The target is a bacterial carbonic anhydrase.

Target sequence: MKKPLFATAISCMDGRIQEPIIRFLKKKYGVKYVDIITEPGPIRYLDGEVNCAIMGTMKKRLRISVKVHGSEVIAVSGHHDCAGNPVPKEKQLKQLNCAVKTLRKWGYNCAILKLWVDEKWKVRVVR

Starting minibinder: EEDLESMSEEEREELGDELLDEFIAMDNAGALPENEEIEIEFDEDFNFTIESIRLLREIRRAA

Predicted complex (target, then binder):
């Protein structure tokens, strides 16, 4: 067996985006499972907003997904109508760009995929 | 462009997957202009559209 069984999703807890992101990752990466790491609007913490408790739990879960489960892709997402990060799409896209840099600083060199879930709850790959 | 329409759906998906992986790698390495917003769209079944494959090809060619 050569392909990883897992992908990692860092996503808002919003129930409207879970299935679209999971189905997308399974389809595009052929993984059997998707680890889900949630907070309300988590990309604001990856953009440098300080919260040591939340950051600690996110780091621990990410380490398990990548280092123990062997995930080779980390998907970070923003989405339409996010209660936990109620900023315009343009700001969320900037937060996603900063999140890539933050994950690199944490030592993750695997593929980091940035996603937007739009008002129809469709997944787009963004940069 | 016309060669994309002559491909089977499986061939287009294989090409699209390869192009997407390259796009992500270029983006993660900082090899793409940071001031341009780029969106790659998919259909209802999460397949690449012909337009998204064209966009990805143009991004690779311009890099």
């Amino acid at each position: 067996m050569k392909k990883p069984l897992f992908a990692t999703a860092i996503s808002c807890m919003d129930g409207r985006i879970q299935e679209p992101i999971i189905r997308f990752l399974k389809k595009k990466y052929g993984v059997k499972y998707v680890d889900i790491i949630t907070e309300p609007g988590p990309i604001r913490y990856l953009d440098g907003e300080v919260n040591c408790a939340i950051m600690g739990t996110m780091k621990k879960r990410l380490r398990i997904s990548v280092k123990v489960h062997g995930s080779e892709v980390i998907a970070v997402s923003g989405h339409h109508d996010c209660a936990g990060n109620p900023v315009p799409k343009e700001k969320q896209l900037k937060q996603l760009n900063c999140a890539v840099k933050t994950l690199r600083k944490w030592g993750y060199n695997c593929a980091i995929l940035k996603l937007w879930v739009d008002e129809k709850w469709k997944v787009r790959v963004v940069r | 462009e016309e060669d994309l329409e002559s491909m089977s759906e499986e061939e287009r998906e294989e090409l699209g997957d390869e192009l997407l992986d390259e796009f992500i790698a270029m983006d993660n390495a900082g090899a793409l202009p940071e001031n341009e917003e780029i969106e790659i769209e998919f259909d209802e079944d999460f397949n690449f559209t012909i337009e998204s494959i064209r966009l990805l090809r143009e991004i690779r060619r311009a890099a």

All structures and binding effects described here are computed predictions, and none has been measured.

The first variant, F42W, is predicted to bind far worse than the starting design, which remains the baseline. From a binder loop, F42 rests against the target's F24 and V125. With tryptophan there, no reliable binding mode emerges, which suggests that this hydrophobic site cannot accommodate the larger ring.

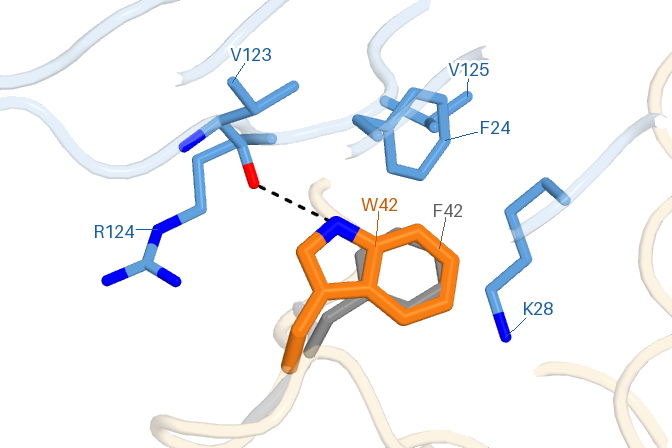
F42W is shown with the old side chain in gray, the new one in orange, and target residues including F24, V123 and V125 in blue. Throughout, dashed lines are the polar contacts of just the one model drawn; the text goes by what most predictions agree on, which may be fewer bonds.

D27L also underperforms badly in silico. D27, on the binder's first helix, forms salt bridges with the target's K114 and R127. Leucine offers these cations no countercharge, a likely reason why the complex is no longer modelled with confidence.

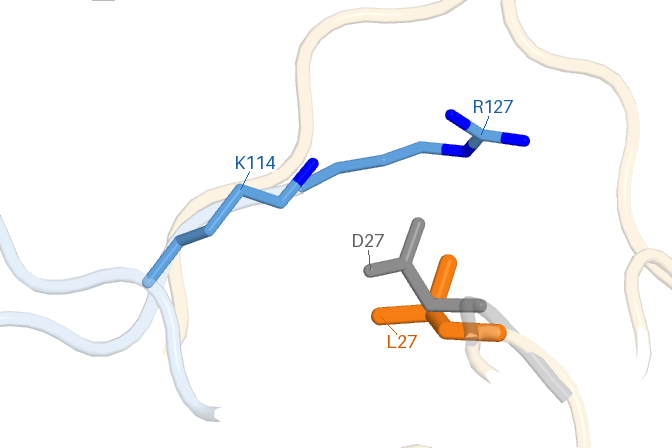
D27L is shown beside target residues K114 and R127.

S6G is predicted to be tolerated, but brings no gain and is not kept. Neither serine nor glycine at this loop position makes lasting contact with the target.

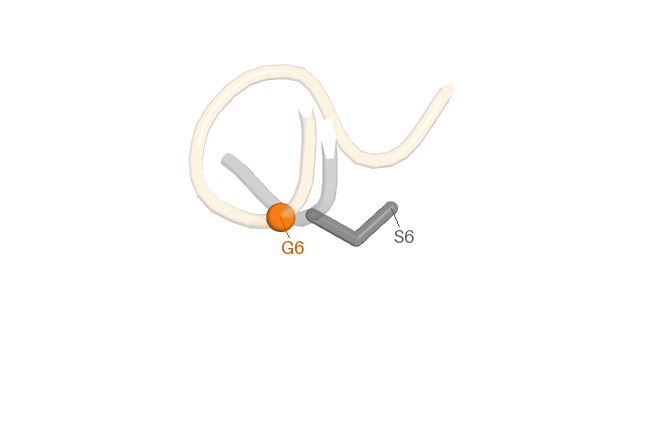
S6G is shown with no target residue near enough to draw.

L32I+E36T+E39L+E41L comes out far behind in the prediction. In the baseline, binder L32 lies against target R127, which E36 only grazes. Binder E39, on the first strand, pairs with target K89 and R124, and nearby E41 also pairs with R124. The variant has no dependable placement. Losing those salt bridges is a plausible cause, though the four effects cannot be separated.

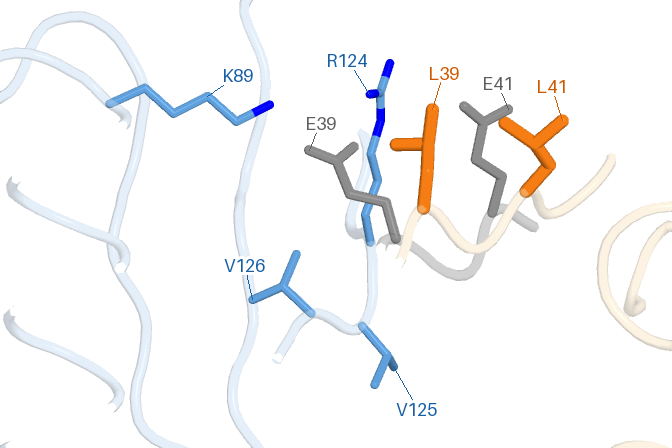
E39L and E41L are laid onto the baseline's pose, near target K89, R124, V125 and V126.

E13Q outperforms the starting design in silico and becomes the baseline. This first-helix position has no steady contact with the target before or after losing its charge. Elsewhere, binder D17 gains a backbone hydrogen bond to target K28 and binder F23 reaches target V125, while binder N28 stops packing against target R104. The benefit may be indirect, and the contacts do not clearly explain it.

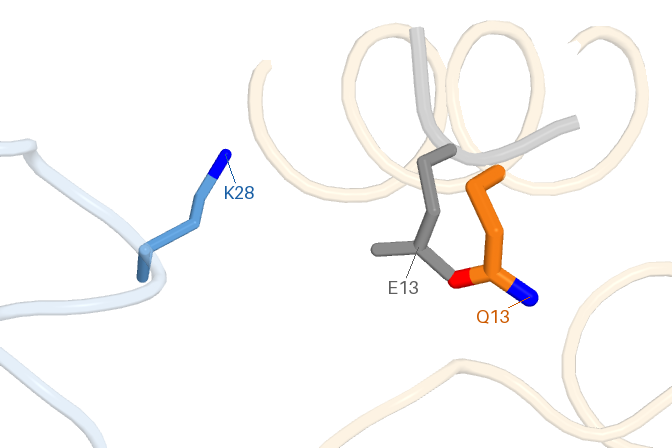
E13Q is shown with target K28.

F42M is expected to hurt binding and is discarded. Methionine still touches target F24 but loses V125, although binder E44 picks up a backbone hydrogen bond to target R23. Taken with the tryptophan result, this suggests that phenylalanine has the size and shape to span both hydrophobic residues.

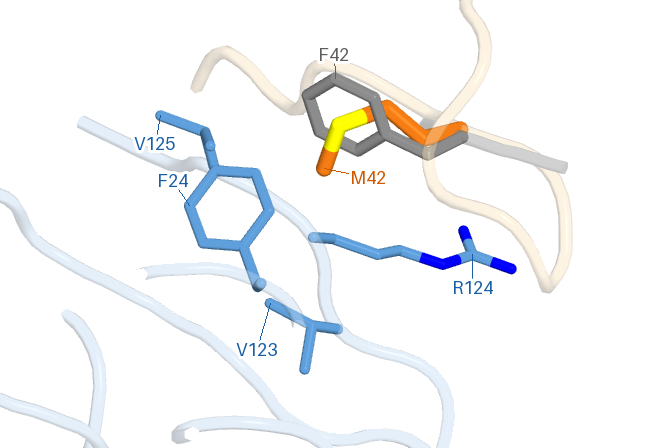
F42M is shown among target F24, V123, R124 and V125.

The prediction puts E9D+D27E+E37D+I38V behind the baseline. Binder E27 keeps the salt bridge to target K114 but merely leans on R127, and binder F23 loses target V125. The other sites change little: position 9 stays off the interface, 37 stays at its margin, and V38 preserves the backbone pairing with target R127. Suspicion therefore falls on D27E, though this variant does not isolate it.

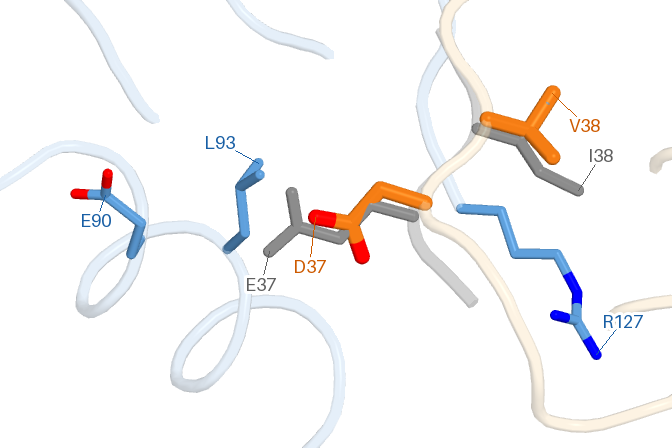
I38V and E37D are shown with target E90, L93 and R127.

D27E alone is also predicted to bind worse. Again the salt bridge to target K114 survives and the one to R127 is lost, while binder N28 regains its packing against target R104. Since the charge is unchanged, the extra methylene probably puts the carboxylate where it cannot serve both cations.

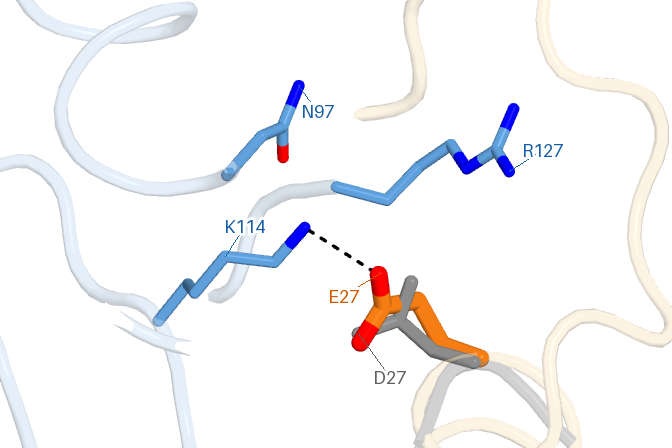
D27E is shown with target N97, K114 and R127.

E36M comes out ahead in the prediction and is carried forward. The glutamate in this binder loop only brushes target R127, whereas the methionine residue makes a backbone hydrogen bond to it. Because the new bond involves the main chain, the side chain may act by letting the loop settle more favorably.

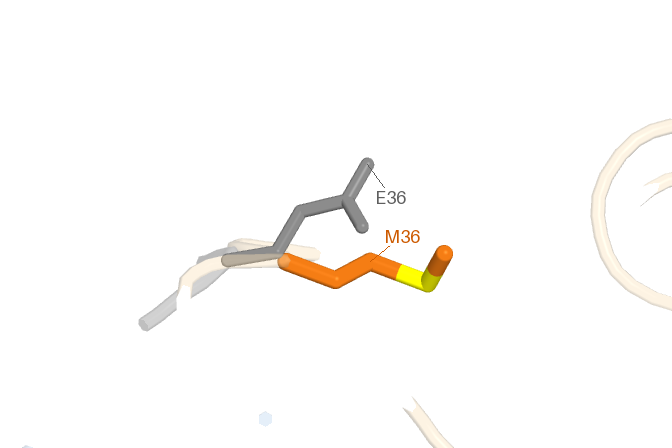
E36M is shown without any target residue in drawing range.

F23E+I24Q+N28Q+D45Q is predicted to be severely damaging. Three mutations alter the first helix, where F23 covers target V125 and R127, I24 meets target L113, and N28 hydrogen-bonds to target R104 and the backbone of I112. In the binder's loop, D45 makes a backbone hydrogen bond to target K27. No convincing complex remains, perhaps because a hydrophobic face turns polar, but no single mutation can be blamed.

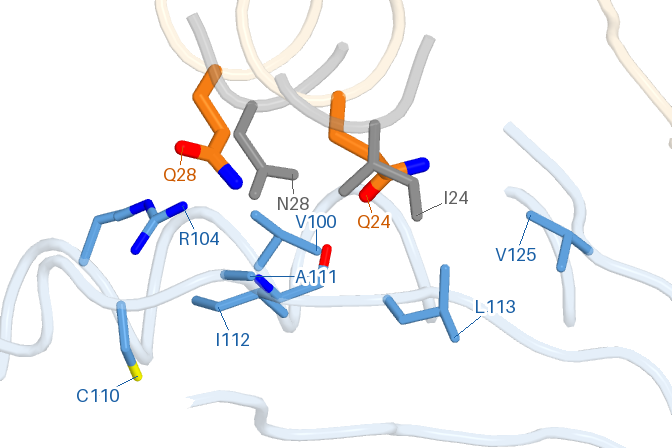
N28Q and I24Q are shown with target residues including R104, I112, L113 and V125.

N35D+E37K+I38V+E44S is predicted to bind better, and all four mutations enter the baseline. Binder K37 forms a salt bridge with target E90, an acid that the former glutamate could not complement. V38 keeps the backbone pairing with target R127 and also packs against it. D35 makes no steady contact, and S44 only skims target R23. The new ion pair is an appealing explanation, but the credit belongs to the set.

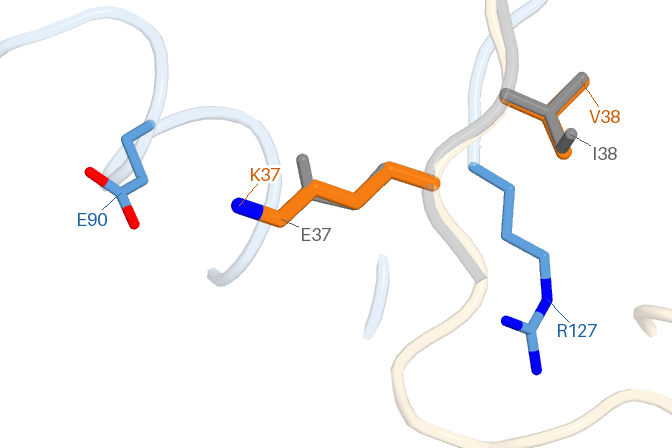
I38V and E37K are shown beside target E90 and R127.

E39D draws level with the baseline in the prediction and is not adopted. The shorter acid retains the salt bridges to target K89 and R124 while giving up contact with V126. Charge seems to matter more than length at this strand position, in contrast to position 27.

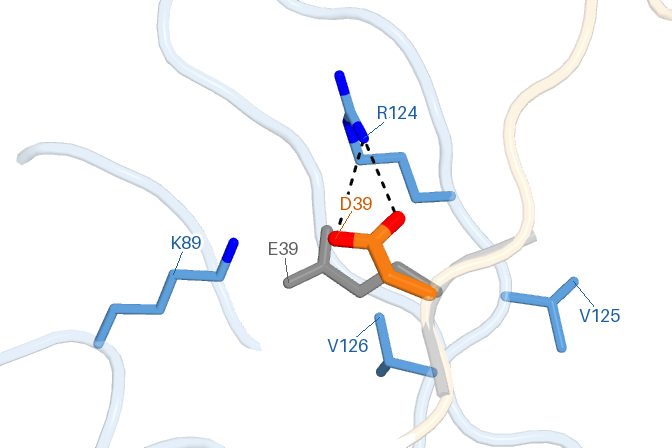
E39D is shown with target K89, R124, V125 and V126.

F46M is expected to make little difference, so phenylalanine stays. Methionine in this loop lies against the same target residues, R23, F24 and K27, and adds P20, while binder D45 loses its backbone hydrogen bond to K27. A flexible nonpolar chain can apparently stand in for the ring here, as it cannot at position 42.

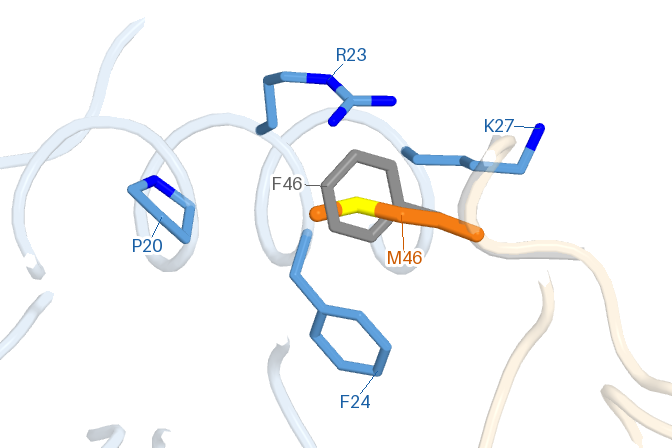
F46M is shown against target P20, R23, F24 and K27.

In silico, F23K underperforms by a wide margin. The lysine hydrogen-bonds to the backbone of target V126 and R127, but gives up the ring's contact with V125. Binder L32 and V38 also stop packing against R127, and M36 loses its hydrogen bond to it. New packing by binder N28 and E39 does not compensate. The phenylalanine probably helps organize the residues around the target's arginine, a role for which another cation is poorly suited.

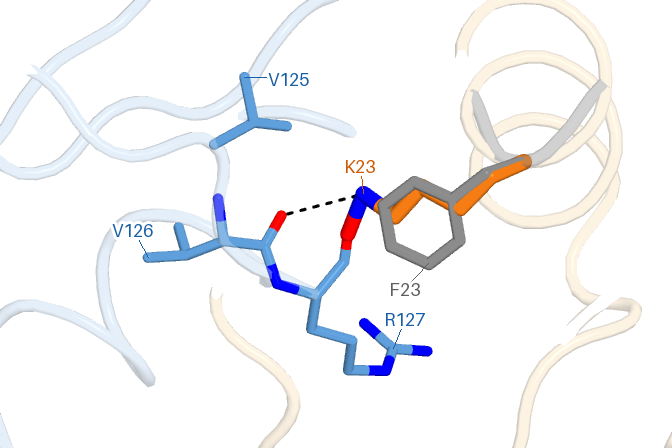
F23K is shown with target V125, V126 and R127.

D27A+M36P+V38D+E39I is expected to hurt greatly, and the binder can no longer be placed with confidence. The variant removes the acids that pair with target K114, R127, K89 and R124. It also puts a restrictive proline and an aspartate, a poor strand former, at positions that make backbone hydrogen bonds with R127. Any of these changes could contribute.

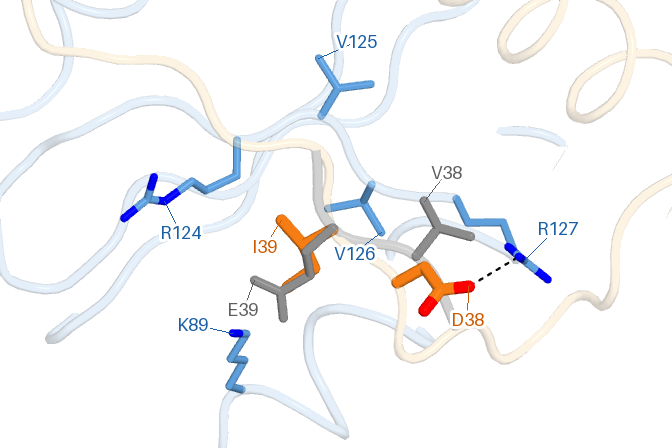
E39I and V38D are shown with target residues including K89, R124 and R127.

D17I comes out behind in the prediction. The aspartate on the first helix forms a salt bridge with target K28, which isoleucine hardly reaches. That ion pair appears useful, and the nonpolar replacement offers little in exchange.

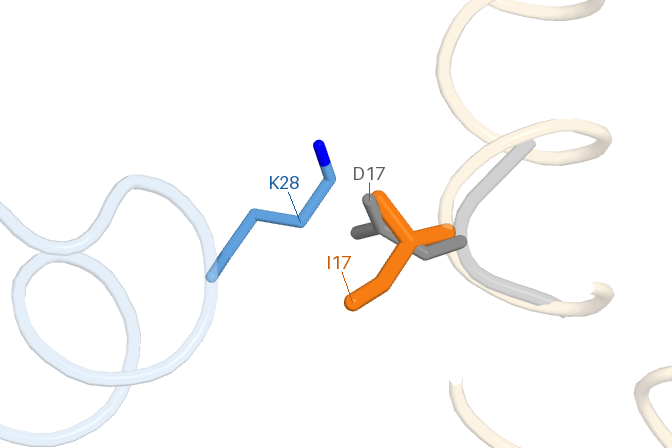
D17I is shown next to target K28.

Weaker binding is predicted for E34R+M36I+S44R+F46Q. Binder R34 brings a like charge close to target K101, R44 only grazes target K122, and I36 keeps the backbone bond to target R127. Q46 holds its packing and adds hydrogen bonds to the backbone of target P20 and F24. Meanwhile, binder F23, K37 and D45 lose their links to target V125, E90 and K27, respectively. Adding positive charge against a basic surface may be part of the cost.

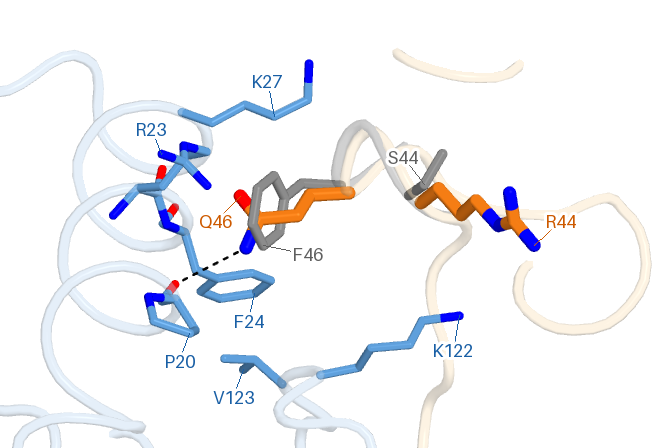
F46Q and S44R are shown with target residues including P20, F24, K27 and K122.

L20V+D27N+E34Y+F42L falls far behind in the prediction, with no trustworthy bound arrangement. It shrinks binder L20 and F42, which both touch target V125, and neutralizes the acid that pairs with target K114 and R127. Position 34 is peripheral in the baseline. The result fits the sensitivity already seen at positions 27 and 42 without isolating either.

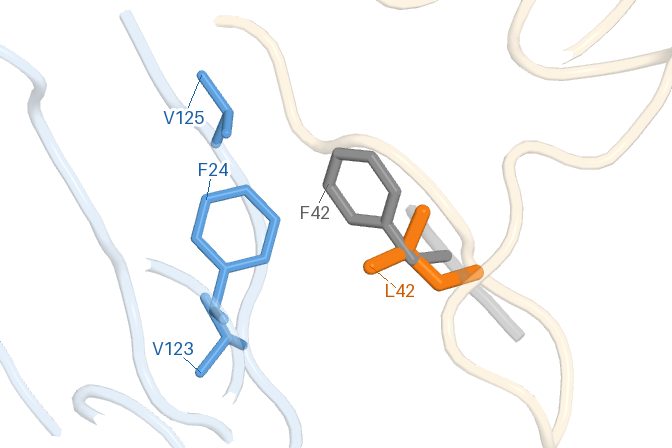
F42L is laid onto the baseline's pose, beside target F24, V123 and V125.

D21E+E39N+F42V+S44G is predicted to bind much worse, and its position on the target is uncertain. It lengthens the helix acid paired with target K28, removes the charge facing target K89 and R124, and places a flexible glycine in a loop. Valine at 42 is also probably too small to span target F24 and V125, though each mutation's share is unknown.

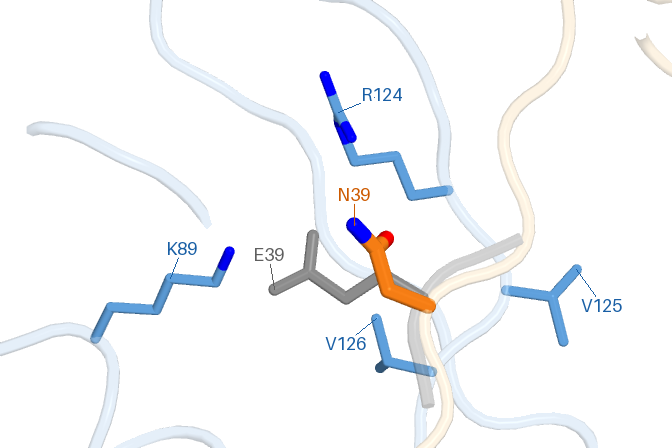
E39N is shown with target K89, R124, V125 and V126.

The best design overall carries E13Q+N35D+E36M+E37K+I38V+E44S. It is predicted to bind far better than the start, with a confidently modelled interface.

Final sequence: EEDLESMSEEERQELGDELLDEFIAMDNAGALPEDMKVEIEFDSDFNFTIESIRLLREIRRAA

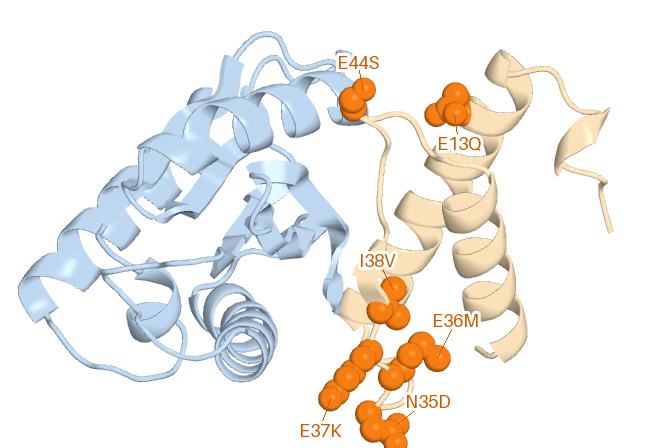
The whole final complex is shown with the target in pale blue, the binder in pale orange, and side chains that differ from the start as orange spheres.

Against this target, the predictions favor a binder that pairs a strand with the target's backbone and surrounds a small hydrophobic patch with well-placed acids. Binder V38 and I40 supply the pairing, to target R127 and V125. Phenylalanine is favored at binder positions 23 and 42, on either side of target V125, with nonpolar support from L20 and I24. Position 46 accepts phenylalanine or methionine.

Among the binder's charges, the predictions favor aspartate specifically at 27, facing target K114 and R127. They accept either acid at 39, facing K89 and R124, and prefer an acid at 17, facing K28. The modelled gains arise around the edges of this core, from glutamine at 13, methionine at 36, and the set that places lysine at 37 opposite target E90. The changes to avoid are resizing binder F42, lengthening or neutralizing D27, putting a charge at 23 and, on the less certain evidence of combined mutations, stripping the acids at 39 and 41 or adding cations beside the target's lysines.